# Side-chain replacements in a minibinder against a YCII-related protein

An arginine on a loop marks the site considered here, which lies on the YCII-related domain-containing protein of Deminuibacter soli. The site also takes in a strand bearing a tyrosine and a helical stretch that presents an aspartate and a proline. The binder is a miniprotein of 90 residues. All structures and binding changes described below are computational predictions, not experimental observations.

Target sequence: MGQFGCNLQVKSAIMFLLELTYKVSQAEVDERMPAHAAYLNASHDRGEVIFAGYKSPRTGGLIVANFNDKTAVECFVHKDPFYLGHVADYRIVEFSPQLGKELFGAAVQA

Starting binder sequence: GIEIKPVEKEDENVYRVKFSIDIKVDEEILEKVVEEVQDELFDKVFWASPGKKNENGNPVISVYFSKEPSEEELEEIKELIKEAIEKNLQ

Predicted structure:
Amino acid sequence: MGQFGCNLQVKSAIMFLLELTYKVSQAEVDERMPAHAAYLNASHDRGEVIFAGYKSPRTGGLIVANFNDKTAVECFVHKDPFYLGHVADYRIVEFSPQLGKELFGAAVQA
Amino acid sequence: GIEIKPVEKEDENVYRVKFSIDIKVDEEILEKVVEEVQDELFDKVFWASPGKKNENGNPVISVYFSKEPSEEELEEIKELIKEAIEKNLQ
Repeated sequence: MGQFGCNLQVKSAIMFLLELTYKVSQAEVDERMPAHAAYLNASHDRGEVIFAGYKSPRTGGLIVANFNDKTAVECFVHKDPFYLGHVADYRIVEFSPQLGKELFGAAVQA
Repeated sequence: GIEIKPVEKEDENVYRVKFSIDIKVDEEILEKVVEEVQDELFDKVFWASPGKKNENGNPVISVYFSKEPSEEELEEIKELIKEAIEKNLQ
């Protein structure tokens, strides 16, 4: 939810790619990683974060998430310990899955 | 050898175990070892990282668990670290 004035019968499948880029030392990332991981696990348990992983090399991470709108995903990002602690920069990309969406089942609605 | 330090509960659903390595390993090799440990045990381990070197200047690997690890799991990780070190020192 978050699409203002949405009286439409059609609900578009919106997903978000969240790219994290660490901007602090490895030691600071390590200190905050447990809280960040717990945050992501809780969101995954709620069906919001679909999957996540680390970049190679581990300069950051990628999260694919199912939120209703940009406002919801921004709220999610702003509560992340990595955001609050200035551990990582977030880049948020909204997209509509097309090719391969059947691999995610009901989490990806078109 | 590799010494398994006591389990430290850092927070709810966060347990850290330090593995102290009694030989010198350069940072590049240590990072590869950490990545291999994390990849092999993803379901049990949510993060692994090089720690501060111990007082002897030897490496430490910190491994983080969402649930308290068993002694058997810790021995398994110890062997994985040993194998990864040997592989990367070739």

In the starting model, the binder's first helix reaches the target's Arg58 through Glu31, Glu35 and Gln38. Its fourth strand, from Phe46 to Ser49, runs past the target's Asp30, Tyr54 and Arg58, while binder residues Val14 and Tyr64 rest on the target's Pro34. Each variant is compared with the template, meaning the best design so far. Replacements are always made in the binder.

1. Arginine in place of Tyr64, on the fifth strand, has a detrimental effect on predicted binding. The tyrosine lies against the target's Pro34, and the variant has no reliably modelled placement. Aromatic rings stack well on proline, and a flexible, charged chain is probably a poor substitute for that flat surface.

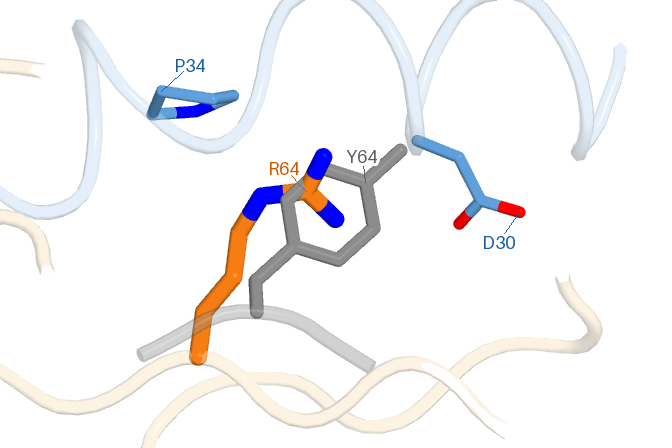
Arginine in place of Tyr64 near the target's Asp30 and Pro34, with the old side chain gray, the new one orange and target residues blue. In every panel, a dashed line is a polar contact in that particular model; the discussion ignores those that don't recur across predictions.

2. With aspartate in place of Trp47, on the fourth strand, the binder is predicted to hold the target less tightly than the template does. The tryptophan donates a hydrogen bond to the target's Asp30 and lies against Met33, Tyr54 and Arg58. Aspartate offers neither the donor nor the broad ring, which may explain why no convincing complex emerges.

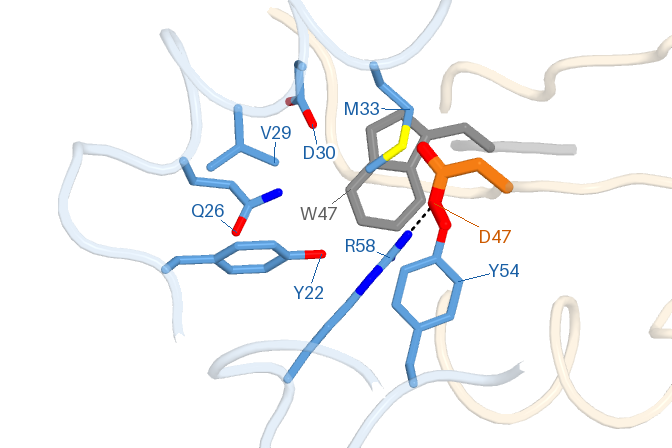
Aspartate in place of Trp47, with target residues including Asp30, Met33, Tyr54 and Arg58.

3. For methionine in place of Val14, on the third strand, the modelled interface binds worse. Valine touches the target's Pro34, whereas the variant's position on the target is uncertain. Both side chains are nonpolar, so shape is the likelier cause: valine is compact and well suited to a strand, and methionine is longer and more mobile.

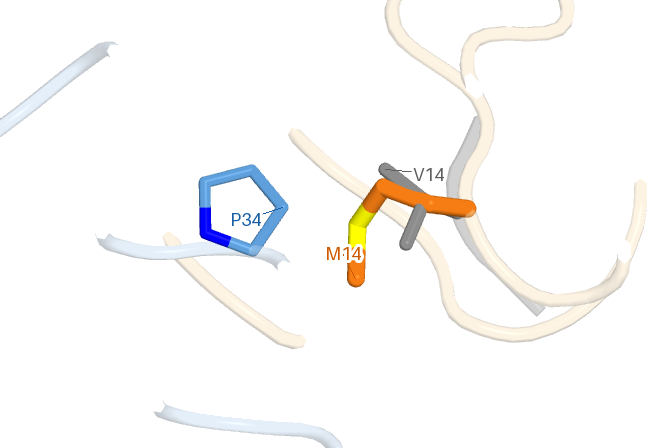
Methionine in place of Val14, laid onto the earlier design's pose beside the target's Pro34.

4. Arginine in place of Ser49, on the fourth strand, sends predicted affinity down. The serine forms a hydrogen bond with the target's Asp30. Arginine could in principle pair with that carboxylate, but the model finds no dependable arrangement. A bulky cation may be hard to accommodate so near the target's own Arg58.

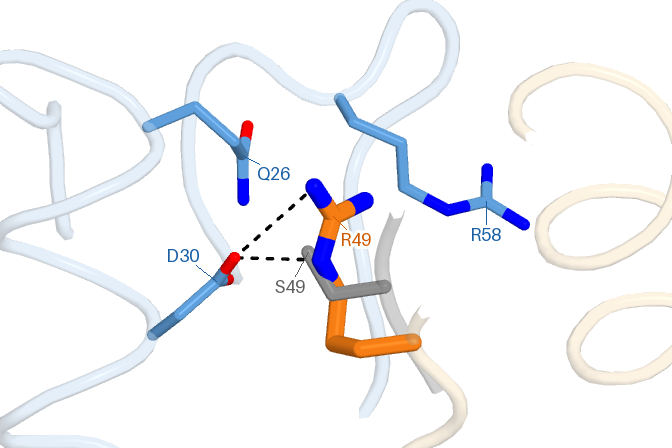
Arginine in place of Ser49, with the target's Gln26, Asp30 and Arg58.

5. What glutamate in place of Phe46 does to computed binding is weaken it. At this fourth-strand position, the ring covers the target's Pro34 and Ala37 while the backbone forms a hydrogen bond with Tyr54. The variant cannot be docked with confidence, plausibly because it offers a carboxylate to a nonpolar patch.

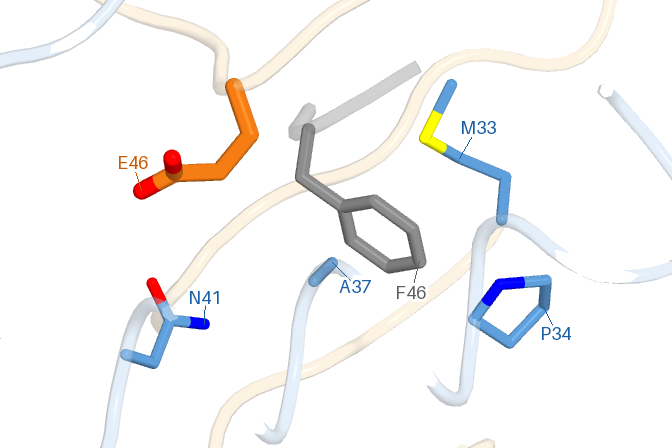
Glutamate in place of Phe46, with the target's Met33, Pro34, Ala37 and Asn41.

6. The predicted effect of alanine in place of Ser49 is neutral, and the template is retained. The hydrogen bond to the target's Asp30 gives way to simple packing against the same residue. The serine hydroxyl therefore seems dispensable, and a small nonpolar group serves about equally well.

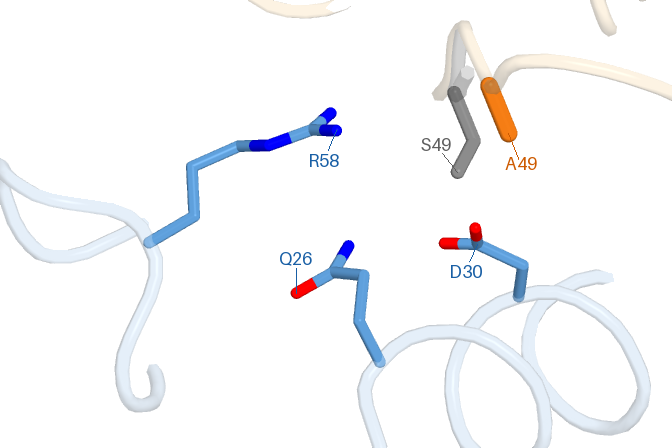
Alanine in place of Ser49, with the target's Gln26, Asp30 and Arg58.

7. The variant with serine in place of Phe46 is expected to bind less tightly than the template. The ring that covered the target's Pro34 and Ala37 is gone, and no trustworthy pose remains. Since serine is uncharged, the loss of nonpolar surface is the simplest explanation that also accounts for the glutamate result.

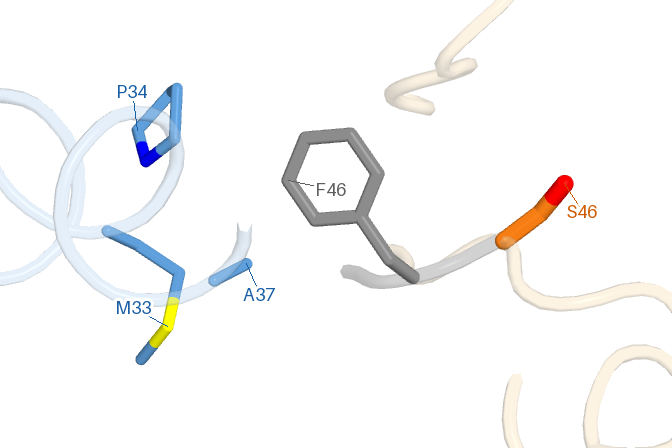
Serine in place of Phe46, laid onto the earlier design's pose near the target's Met33, Pro34 and Ala37.

8. With aspartate in place of Ala48, on the fourth strand, the interface is computed to bind worse. The alanine meets the target's Arg58 through a backbone hydrogen bond, which requires no particular side chain. The variant's binding mode is unresolved, so a negative charge near that arginine brings no evident benefit, perhaps because the larger group disturbs the strand's approach.

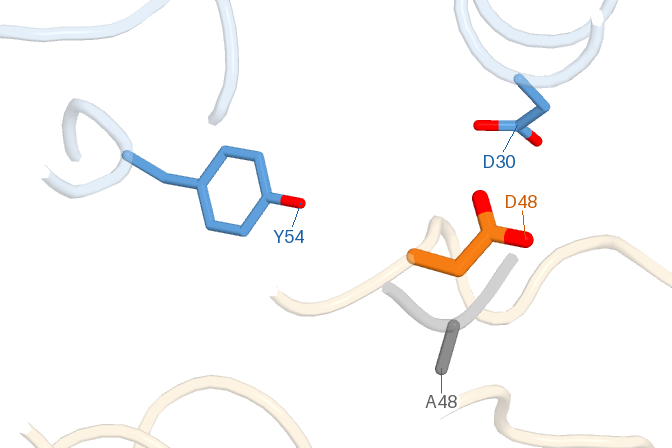
Aspartate in place of Ala48, with the target's Asp30 and Tyr54.

9. Predicted affinity falls with aspartate in place of Ser49. A hydroxyl that bonds to the target's Asp30 becomes a second carboxylate, and the complex is no longer modelled with assurance. Repulsion is a likely cause. Taken with the arginine and alanine variants, the result suggests that this position tolerates an uncharged side chain better than either charge.

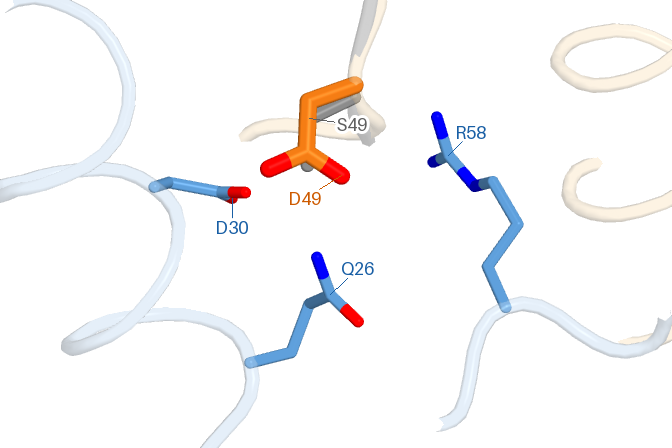
Aspartate in place of Ser49, laid onto the earlier design's pose near the target's Gln26, Asp30 and Arg58.

10. Tyrosine in place of Trp47 weakens modelled binding. Although tyrosine is aromatic and can donate a hydrogen bond, it yields no secure counterpart to the tryptophan's contacts with the target's Asp30, Met33, Tyr54 and Arg58. As aspartate also fares worse, the size and shape of the fused indole ring appear to matter.

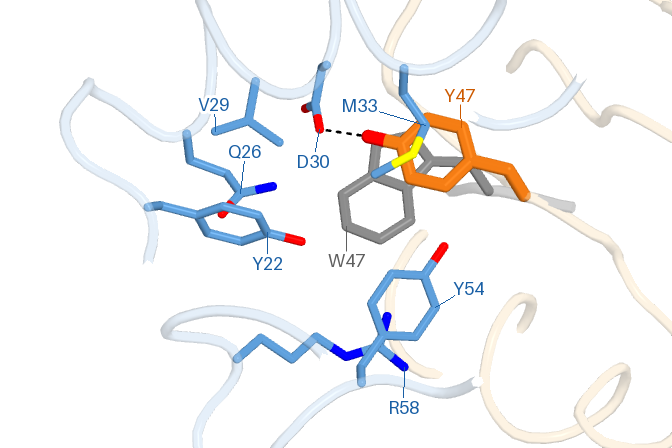
Tyrosine in place of Trp47, with target residues including Asp30, Met33, Tyr54 and Arg58.

11. The computed effect of tyrosine in place of Ala48 is detrimental. The template's backbone bonds to the target's Arg58 here, whereas the variant has no well-defined seat on the target. Tyrosine and aspartate have little in common beyond being larger and more polar than alanine, which suggests that this position is best kept small and nonpolar.

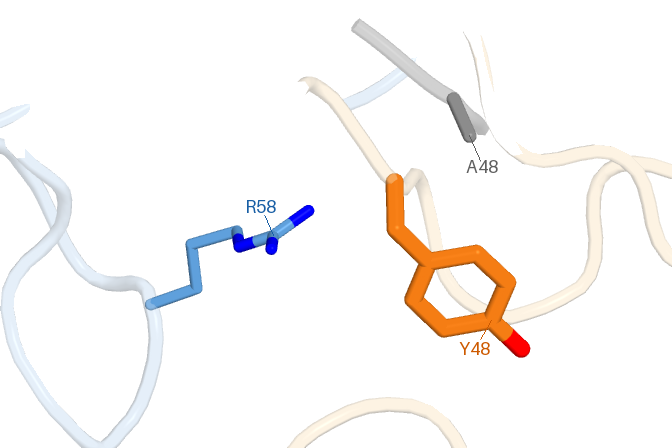
Tyrosine in place of Ala48, beside the target's Arg58.

12. With alanine in place of Glu10, on the second strand, the binder is predicted to hold the target more tightly, and this variant becomes the template. The glutamate has no stable contact, whereas alanine settles against the target's Pro34 and the binder shifts position. Binder Asp11 now touches Pro34 and Ala38, and binder Val14 reaches Ala37. The hydrogen bonds from binder Phe46 to target Tyr54 and from binder Trp47 to target Asp30 are both lost. Removing a long, charged side chain probably lets this edge of the binder approach the nonpolar helix face, a gain that seems to outweigh those bonds.

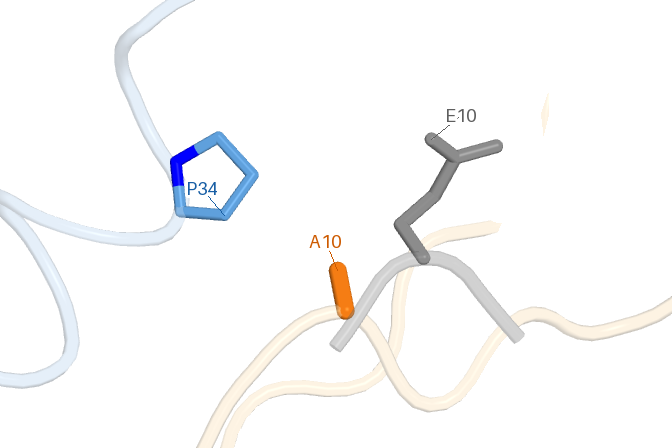
Alanine in place of Glu10, beside the target's Pro34.

13. For methionine in place of Ser49, the modelled interface binds better, and the replacement is carried forward alongside Ala10. Serine's hydrogen bond to the target's Asp30 is exchanged for packing along Gln26, Val29 and Asp30. Elsewhere, binder Arg16 gains a salt bridge to Asp30, while binder Asp11 and Val14 lose touch with Pro34. Methionine is uncharged, like the tolerated alanine, but long enough to cover more of the helix, which may account for the gain. The earlier replacements at this position were made on the starting design, so the comparison is not exact.

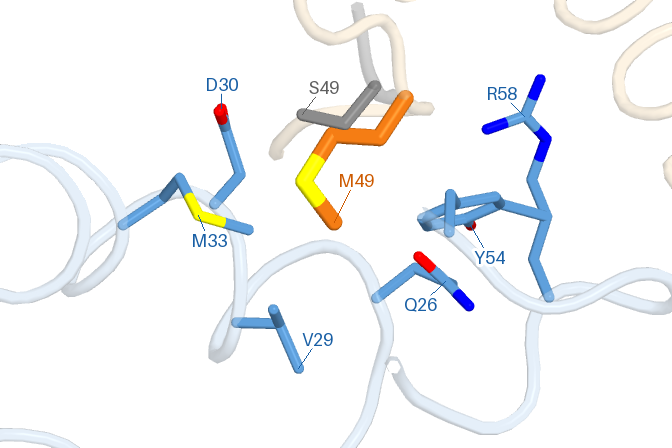
Methionine in place of Ser49, with the target's Gln26, Val29, Asp30, Met33, Tyr54 and Arg58.

14. Leucine in place of Ser62, on the fifth strand, sends predicted affinity sharply down. In the current template this serine forms a hydrogen bond with the target's Asp30, and with leucine no credible complex is obtained. The replacement removes a donor and probably crowds a carboxylate with nonpolar bulk. Binder serines that bond to the same target residue thus need not tolerate the same changes.

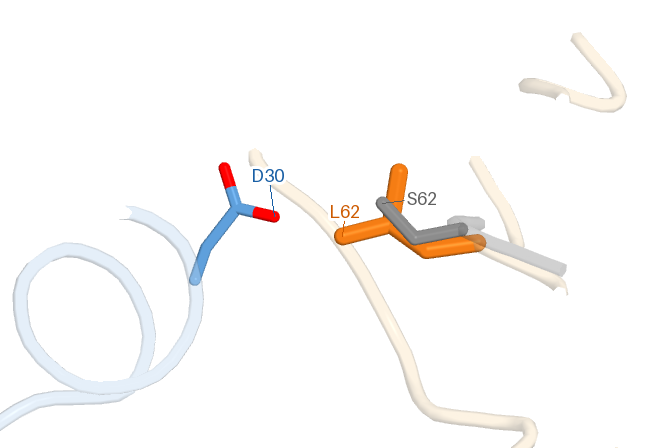
Leucine in place of Ser62, beside the target's Asp30.

15. What aspartate in place of Glu35 does to computed binding is strengthen it, and the variant is adopted as the template. By this stage the glutamate, on the first helix, only grazes the target's Ser56 and Arg58. Aspartate forms a salt bridge with Arg58, and binder Glu31 comes to rest against the same arginine. Binder Asp11 and Val14 also regain the target's Pro34. Because the charge is unchanged, the benefit presumably comes from the shorter chain placing its carboxylate more suitably.

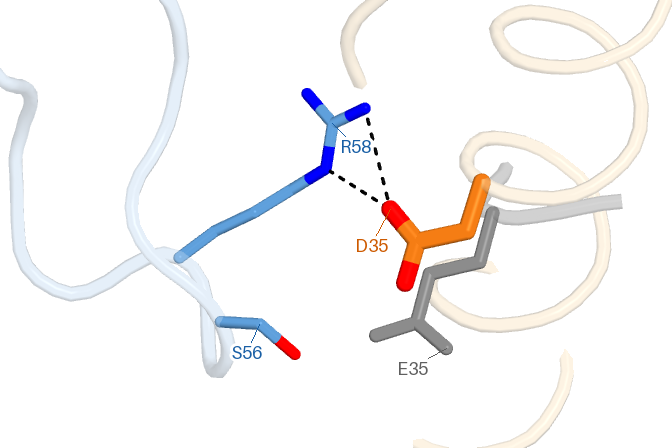
Aspartate in place of Glu35, with the target's Ser56 and Arg58.

16. Arginine in place of Lys18, on the third strand, has a neutral effect on predicted binding and is not carried forward. Lysine forms a salt bridge with the target's Asp30, and arginine extends this to the target's Glu31. However, the backbone hydrogen bond from binder Asn13 to target Asn41 disappears. The changes may offset each other, or the added salt bridge may simply be worth little.

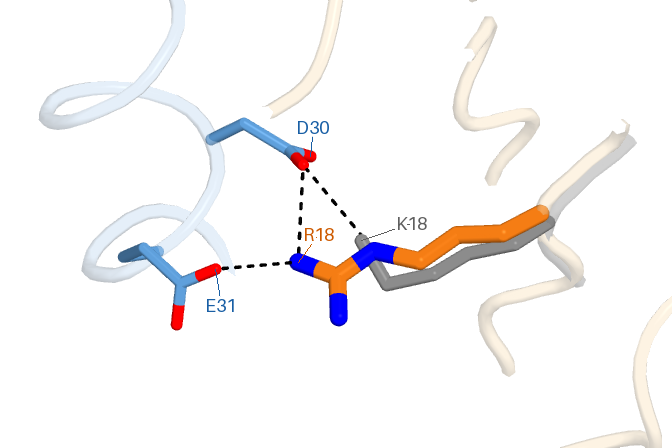
Arginine in place of Lys18, with the target's Asp30 and Glu31.

17. The variant with phenylalanine in place of Arg16, also on the third strand, is expected to bind less tightly than the template. Arginine at this point donates a hydrogen bond to the backbone of the target's Asp30, whereas phenylalanine leans on Pro34. Binder Asp11 and Val14 lose that proline, and binder Glu31 trades its packing against the target's Arg58 for a hydrogen bond to Gln26. Binder Trp47 gains contact with the target's Met33. The new ring appears to displace existing packing on the proline while giving up a polar anchor.

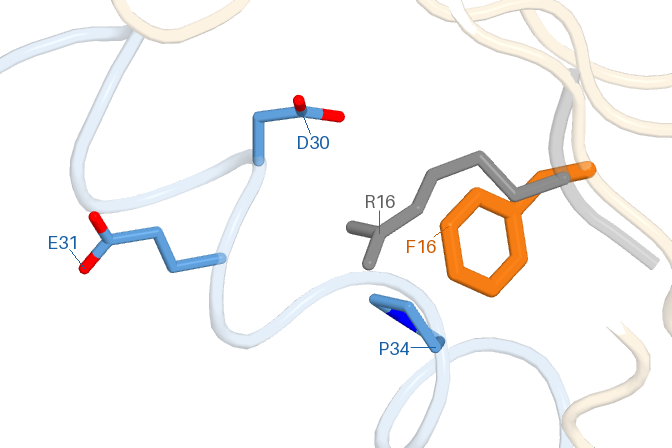
Phenylalanine in place of Arg16, with the target's Asp30, Glu31 and Pro34.

The best design overall is that of variant 15, which combines Ala10, Asp35 and Met49. It is predicted to bind far better than the starting design, and its interface is modelled with confidence.

Final binder sequence: GIEIKPVEKADENVYRVKFSIDIKVDEEILEKVVDEVQDELFDKVFWAMPGKKNENGNPVISVYFSKEPSEEELEEIKELIKEAIEKNLQ

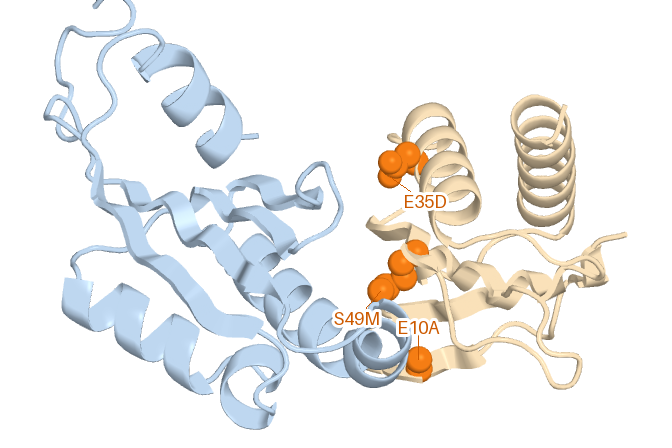
The whole final complex, with the target pale blue, the binder pale orange and the side chains that differ from the start as orange spheres.

The predictions favor a binder that meets the target's Pro34, Ala37 and Ala38 with compact side chains, notably alanine at position 10 and valine at 14, with the ring of Tyr64 covering Met33 and Pro34. On the binder's fourth strand, they favor phenylalanine at 46 and tryptophan at 47. Both were tested only in the starting pose, and in the final model they lie against the target's Asn41 and its Ala52 to Tyr54 segment, respectively. Position 48 is best kept small, and position 49 suits a long, uncharged chain that reaches the target's Gln26, Val29, Met33 and Tyr54.

The target's charged residues call for well-placed polar partners. Asp30 is served by binder Ser62, Tyr64, Arg16 and a cation at 18, while Arg58 is served by a short carboxylate at 35, by Glu31 and by the backbone of Ala48. The predictions argue against either charge at binder position 49, smaller side chains at 46 and 47, longer or bulkier ones at 14 and 48, arginine at 64, an aromatic ring at 16 and, most strongly, nonpolar bulk in place of Ser62.